A glutamate at the end of a helix, flanked by hydrophobic side chains on one side and an acidic loop on the other, marks this site on an EF-hand domain-containing protein. The binder is an antibody Fv. Every structure and every shift in binding described here is computed, and none has been checked by experiment.

Target sequence: MIKGRLKNGFDIILQDEAVDDFEVFEALCDLEGDDADMKQILFIYRRLLGKEQYEALKAYLTEKDGRISLTEMMEILEEILGMSNETKNS

Starting design: VH: DVQLKQSGSSLVQPSQSLSVTCTVSGFYFRTANIHWVRQSPGKGLEWLGVIRAGDETSYNAAFISRLSITKDNSKSQVFFKMNSLQARDTAIYYCARLRLSKLPGVASSYWGQGTSVTVSS VL: DIQVTQTPSSLSASLGGKVTITCKTSQDISNKLAWYQHKPGKGPRLLIHYASILQPGIPSRFSGSGSGRDYSFSISNLEPEDIATYYCLQSGGPRTFGGGTKLEIK

Numbering runs sequentially along each chain. Binder residues are always marked heavy or light, and all others belong to the target. The glutamate is Glu32, which at the start shares salt bridges from heavy Arg97 and heavy Arg99 with Glu78.

Are heavy F27M, N33R and R52K together good or bad for binding? In CDR-H1, heavy Phe27 and heavy Asn33 hydrogen-bond through their backbones to Asn85 and Glu32 respectively, while heavy Arg52 in CDR-H2 has no lasting contact. Good, the prediction says, and all three changes carry forward. Heavy Arg33 lies against Glu32 and bonds to its backbone, heavy Met27 grazes the target, and heavy Lys52 stays clear. Heavy Ser76 gains hydrogen bonds to Asn85 and Asn89. Arginine plausibly suits the acidic surroundings of Glu32, though the credit cannot be divided here.

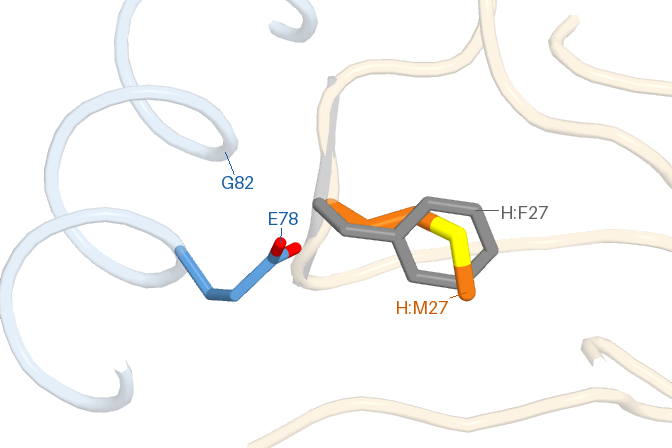
Heavy F27M is shown with the old side chain gray, the new one orange, and target Glu78 and Gly82 blue. Here and below, any dashes link polar atoms that lie close in one sampled model; only those that persist from model to model count as bonds in the text.

Is heavy L103P enhancing, neutral or detrimental? Heavy Leu103 in CDR-H3 rests against Asp37. The computed effect is detrimental, so leucine stays. Proline makes no steady contact, and although its neighbours find new ones, the heavy Ser76 hydrogen bonds disappear. Its short, rigid ring may reshape the loop.

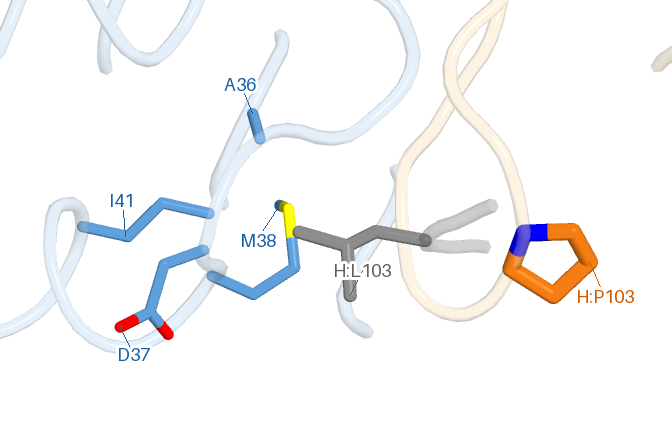
Heavy L103P is shown beside target Ala36, Asp37, Met38 and Ile41.

Could you tell me whether heavy G26R, M27K and R97K improve affinity? Heavy Gly26 and heavy Met27 skim the surface around Gly82, and heavy Arg97 pairs with Glu32 and Glu78. No, predicted affinity drops, and the mutant is set aside. Heavy Arg26 brushes Asn89, heavy Lys27 meets Gly82 and Asn85, and heavy Lys97 keeps only Glu32. Lysine may span the glutamates less well than arginine's broad tip, but any of the changes could contribute.

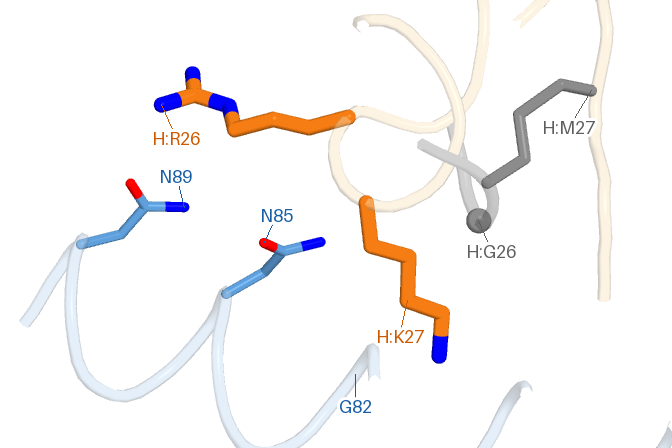
Heavy M27K and G26R appear near target Gly82, Asn85 and Asn89, with the old binder laid onto the new pose.

Is light K32R favourable or unfavourable for binding? Light Lys32 in CDR-L1 forms a salt bridge with Asp34. Neither; it looks neutral in the model, and lysine stays. Arginine pairs with Asp35 instead, apparently an even trade between neighbouring acids.

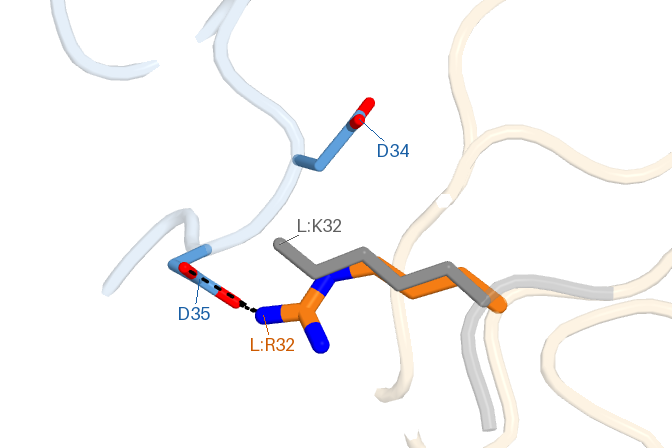
Light K32R is shown with target Asp34 and Asp35.

Good or bad for binding: heavy R33E, R99K and L103I? Heavy Arg33 holds Glu32, heavy Arg99 bridges Glu32 and Glu78, and heavy Leu103 touches Asp37. Very bad, by prediction, and none is kept. Heavy Ile103 packs more widely, but heavy Lys99 trades the salt bridges for a bond to the Leu31 backbone, and heavy Glu33 sits against Glu32. Lost charge pairing and repulsion between acids probably outweigh the added packing.

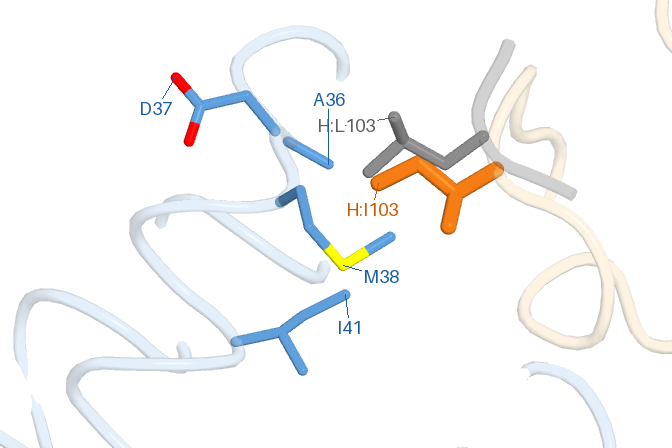
Heavy L103I is shown among target Ala36, Asp37, Met38 and Ile41.

How would you classify heavy F29L: enhancing, neutral or detrimental? Heavy Phe29 in CDR-H1 bonds to Asn85 through its backbone. The prediction is neutral, and phenylalanine remains. Leucine has no persistent contact, which suggests that neither the ring nor that bond contributes much.

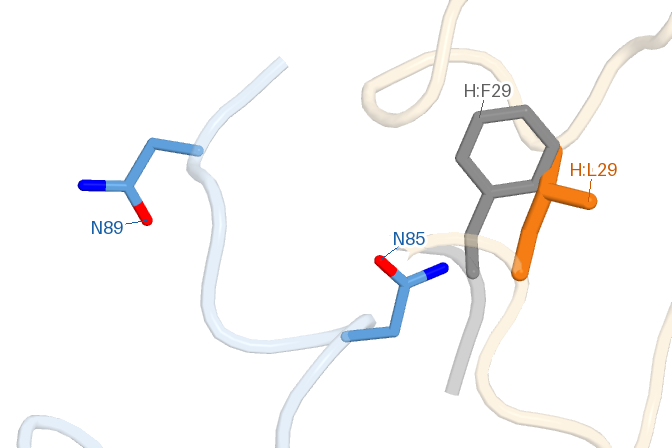
Heavy F29L is shown near target Asn85 and Asn89.

Would you tell me whether heavy R97V improves affinity? Heavy Arg97, at the base of CDR-H3, pairs with Glu32 and Glu78. No, computed affinity falls, and arginine stays. Valine, short and uncharged, reaches neither glutamate, and heavy Arg99 also stops packing against Glu32. This lone change points to a need for a long, positive side chain here.

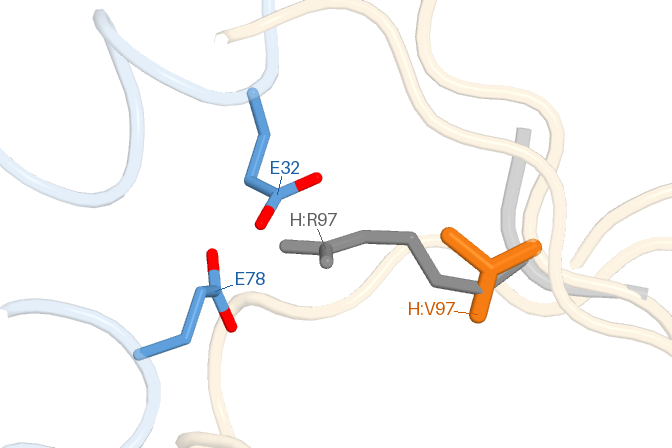
Heavy R97V is shown with target Glu32 and Glu78.

Would heavy Y28L be favourable or unfavourable? Heavy Tyr28 in CDR-H1 lies on the target's Leu28 and Leu81. Neither; predicted binding is about the same, and tyrosine is retained. Leucine covers the same residues and also meets Asn85, so this patch seems to need hydrophobic bulk more than an aromatic ring.

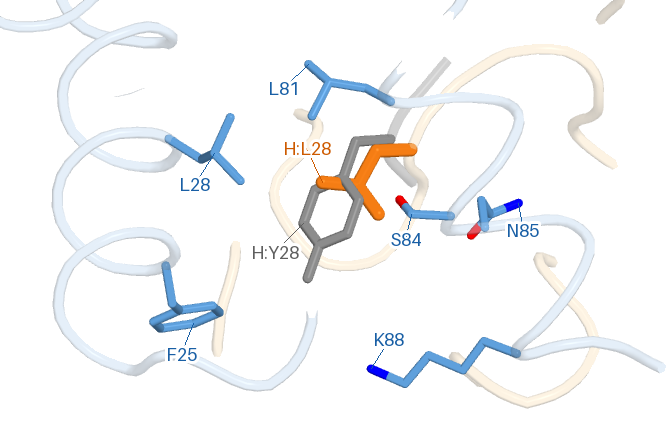
Heavy Y28L is shown with target residues including Phe25, Leu28, Leu81 and Asn85.

Are heavy F29T, T31L and R99H good or bad for binding? Heavy Phe29 bonds to Asn85, heavy Thr31 nestles against Phe25, Leu28 and Cys29, and heavy Arg99 bridges the glutamates. Bad, by a wide computed margin, and the mutant is dropped. Its placement on the target is too uncertain to read contacts from. Histidine's shorter reach and usually absent charge could matter, as could crowding by leucine.

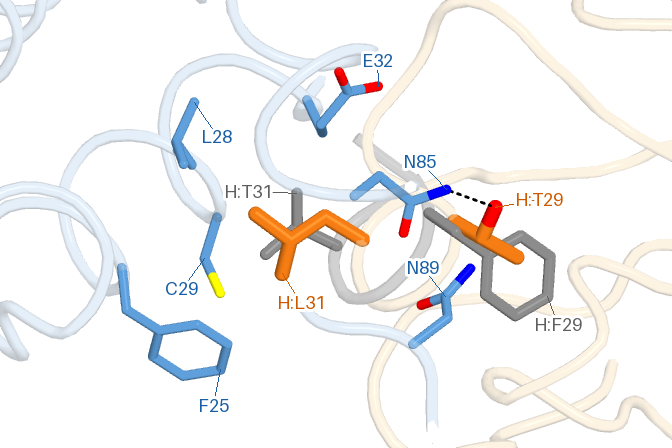
Heavy T31L and F29T are shown with target residues including Phe25, Leu28, Cys29 and Asn85.

Is the effect of heavy G26D, R97P and R99P enhancing, neutral or detrimental? Heavy Gly26 lightly meets Glu78 and Gly82, and both arginines pair with Glu32 and Glu78. Strongly detrimental in the prediction, so nothing carries forward. No reliable bound arrangement emerges. Plausibly, the prolines remove useful charge and distort CDR-H3, while aspartate brings an acid near Glu78.

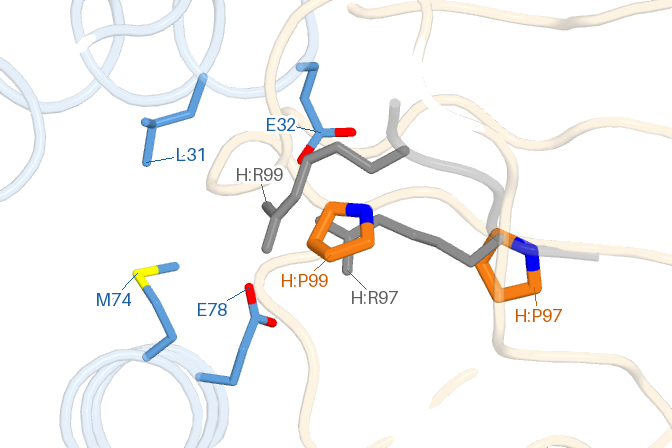
Heavy R99P and R97P appear near target Leu31, Glu32, Met74 and Glu78, with the mutant laid onto the earlier design's pose.

May I ask whether heavy Y28R, P104V and V106D improve affinity? Heavy Tyr28 covers Leu28 and Leu81, while in CDR-H3 heavy Pro104 touches Leu70 and heavy Val106 touches Met74. No, predicted affinity drops sharply, and the changes are discarded. Heavy Arg28 and heavy Asp106 keep the same neighbours, and heavy Val104 makes only glancing contact. Pressing charges against hydrophobic surfaces is a likely cost, though no change is isolated.

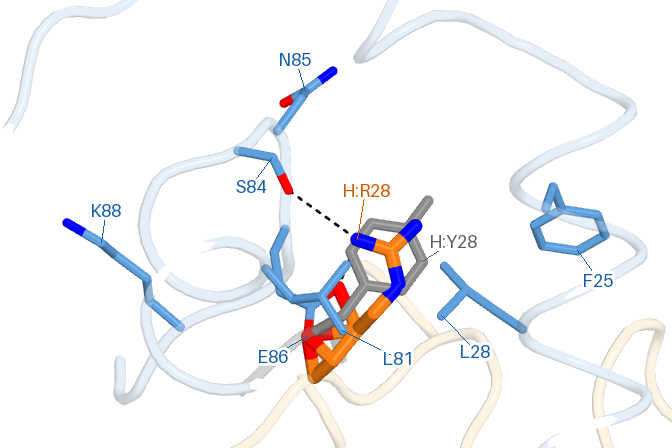
Heavy Y28R is shown with target residues including Phe25, Leu28 and Leu81.

Are heavy V106L and S108R, with light K32R, favourable or unfavourable? Heavy Val106 rests on Met74, heavy Ser108 in CDR-H3 has no regular partner, and light Lys32 pairs with Asp34. Favourable, as computed, and this becomes the best design so far. Heavy Arg108 forms a salt bridge with Glu78 and bonds to the Met74 backbone. Heavy Leu106 grazes Ala36, Ile41 and Met74, and light Arg32 holds Asp34. Since light K32R looks neutral alone, heavy Arg108 is a plausible source of the gain, but its share is untested.

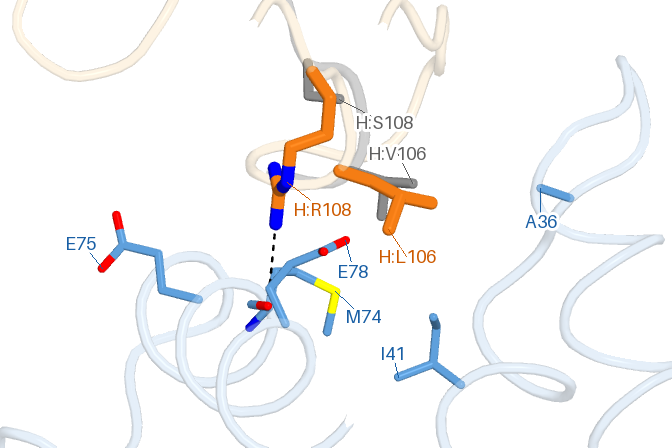
Heavy V106L and S108R are shown with target Ala36, Ile41, Met74, Glu75 and Glu78.

Good or bad for binding: heavy P104V, G105E and L106Q? Heavy Pro104 sits on Leu70, and heavy Gly105 and heavy Leu106 skim the surface around Met74. Very bad, the model says, and none is adopted. Heavy Val104 loses contact, heavy Glu105 lies against Leu70 and Met74, and heavy Gln106 against Ile41 and Met74. These nonpolar partners probably cannot repay polar groups for the water they shed.

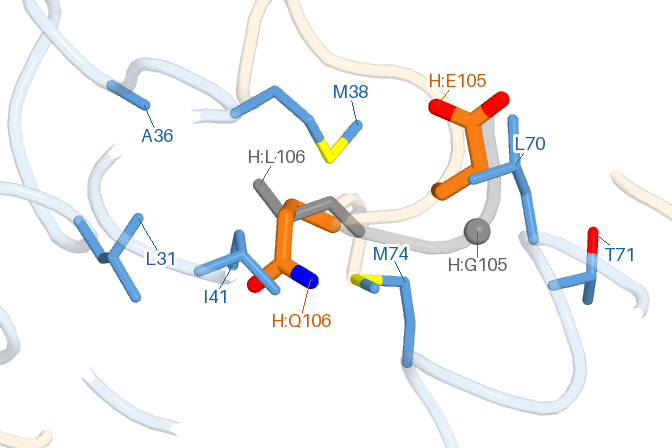
Heavy G105E and L106Q are shown with target residues including Ile41, Leu70 and Met74.

Does heavy R33I count as enhancing, neutral or detrimental? Heavy Arg33 lies along Glu32 and bonds to its backbone. Detrimental, by prediction, so arginine remains. Isoleucine still touches Glu32, but its side chain cannot hydrogen-bond. Other contacts rearrange, with heavy Arg97 gaining Glu78 and light Arg32 losing Asp34. Packing alone seems a poor substitute for arginine's charge and hydrogen bond.

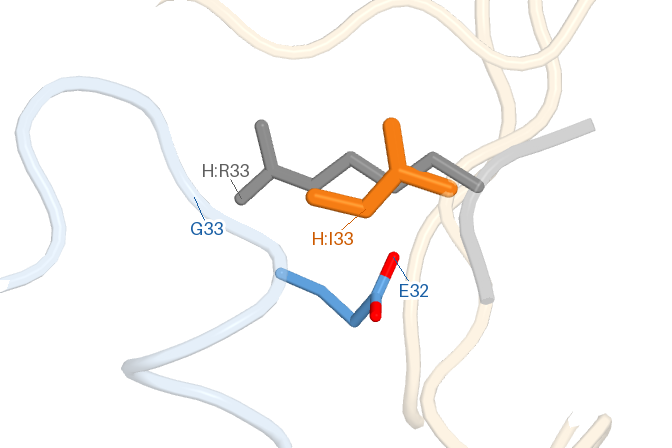
Heavy R33I is shown beside target Glu32 and Gly33.

Could you say whether heavy G26D, Y28L and R97D improve affinity? Heavy Gly26 brushes Glu78 and Gly82, heavy Tyr28 covers Leu28 and Leu81, and heavy Arg97 now pairs with Glu32 alone. No, expected affinity falls steeply, and the mutant is left behind. The model finds no trustworthy way to seat it. Because heavy Y28L looks neutral alone, suspicion falls on the aspartates, which the target's glutamates would repel.

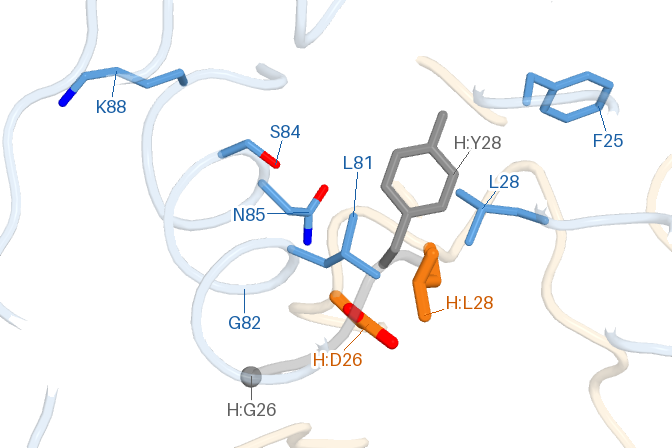
Heavy Y28L and G26D are shown with target residues including Leu28, Leu81 and Gly82.

Are heavy F29Y and R33I, with light R32K, favourable or unfavourable? Heavy Phe29 bonds to Asn85, heavy Arg33 to the Glu32 backbone, and light Arg32 pairs with Asp34. Strongly unfavourable in the calculation, so the best design so far stands. Heavy Tyr29 adds packing against Asn85, but heavy Ile33 lacks the hydrogen bond and light Lys32 loses its partner. Heavy R33I probably explains part of the drop, though it costs less alone.

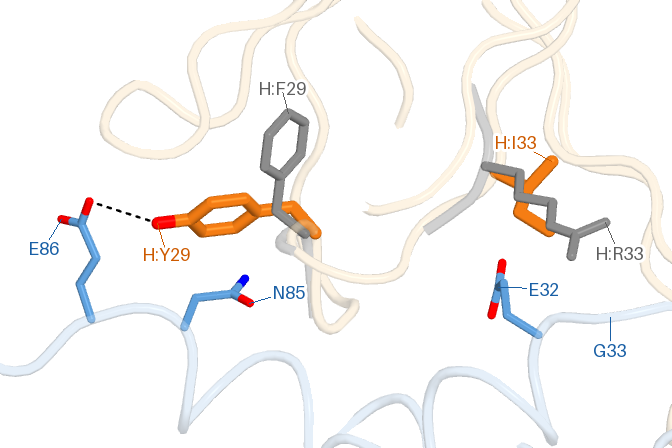
Heavy R33I and F29Y are shown with target Glu32, Gly33, Asn85 and Glu86.

Is light R95L good or bad for binding? Light Arg95 in CDR-L3 makes no sustained contact with the target. Good, according to the prediction, and the change carries forward. Leucine makes no such contact either, and heavy Arg108 loses its salt bridge to Glu78. The contacts do not explain this gain.

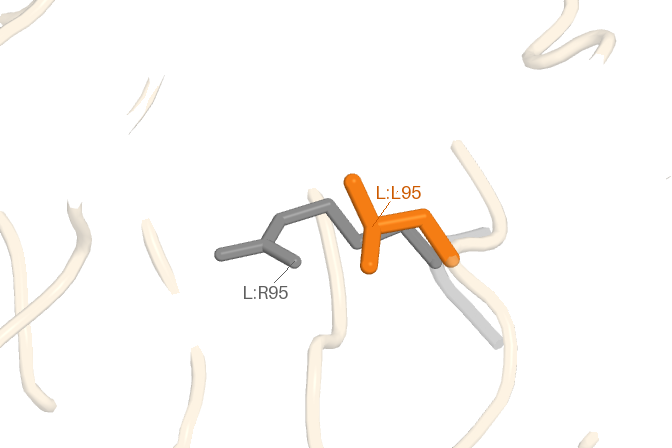
Light R95L is shown with no target residue close enough to draw.

Would you class heavy L103A, G105Q and L106I as enhancing, neutral or detrimental? Heavy Leu103 now covers Ala36, Asp37 and Met38, heavy Gly105 grazes Met74 and Glu75, and heavy Leu106 rests on Ile41. Detrimental, as modelled, and they are not kept. Heavy Ala103 scarcely reaches Met38, heavy Gln105 meets Leu70 in place of heavy Pro104, and heavy Ile106 shifts to Met38 and Met74. Glu78 pairs with heavy Arg108 instead of heavy Arg99. Lost bulk and a rearranged loop may both contribute.

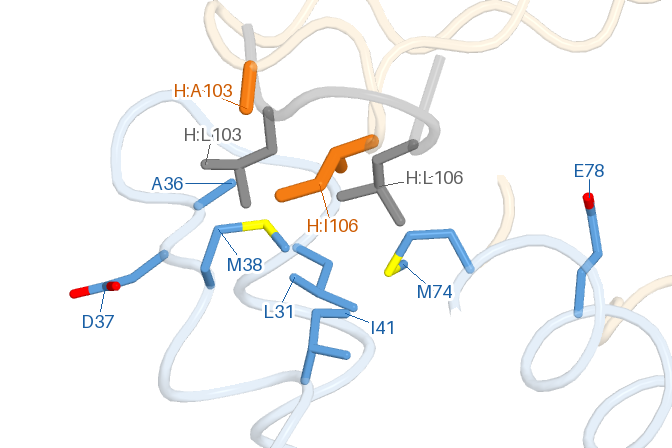
Heavy L106I and L103A are shown with target residues including Ala36, Asp37, Met38, Ile41 and Met74.

Which design is best overall? It is the one carrying heavy F27M, N33R, R52K, V106L and S108R with light K32R and R95L. It is predicted to bind far better than the start, and its interface is modelled with confidence.

Final design: VH: DVQLKQSGSSLVQPSQSLSVTCTVSGMYFRTARIHWVRQSPGKGLEWLGVIKAGDETSYNAAFISRLSITKDNSKSQVFFKMNSLQARDTAIYYCARLRLSKLPGLARSYWGQGTSVTVSS VL: DIQVTQTPSSLSASLGGKVTITCKTSQDISNRLAWYQHKPGKGPRLLIHYASILQPGIPSRFSGSGSGRDYSFSISNLEPEDIATYYCLQSGGPLTFGGGTKLEIK

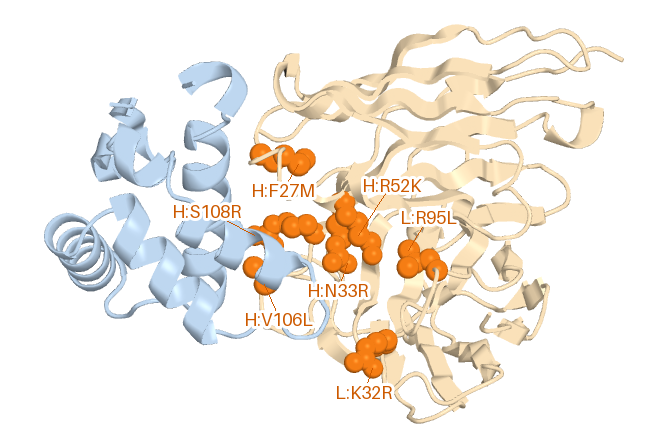
The whole final complex shows the target in pale blue, the binder in pale orange, and side chains that differ from the start as orange spheres.

What does this target want from a binder? The predictions favour long, positive side chains facing its acids. Heavy Arg33, heavy Arg97 and heavy Arg99 gather around Glu32, and heavy Arg99 also reaches Glu78. Single changes support the first two, while the evidence for heavy Arg99 comes only from combinations. Heavy Arg108 ends up paired with Glu75 and lying against Glu78, and either lysine or arginine at light 32 can meet the acidic loop.

The predictions also favour nonpolar packing around those charges: heavy Leu103 on Ala36 to Met38, heavy Pro104 on Leu70, and heavy Leu106 on Ile41. Tyrosine or leucine at heavy 28 covers the target's Leu28 and Leu81, and the compact heavy Thr31 fits beside Phe25 and Cys29. They disfavour proline at heavy 103 and the aliphatic replacements tried for heavy Arg33 and heavy Arg97. Judging from combined changes, they also argue against acids near Glu32 or Glu78, and against charged or polar groups pressed onto the hydrophobic side chains of Ile41, Leu70 and Met74.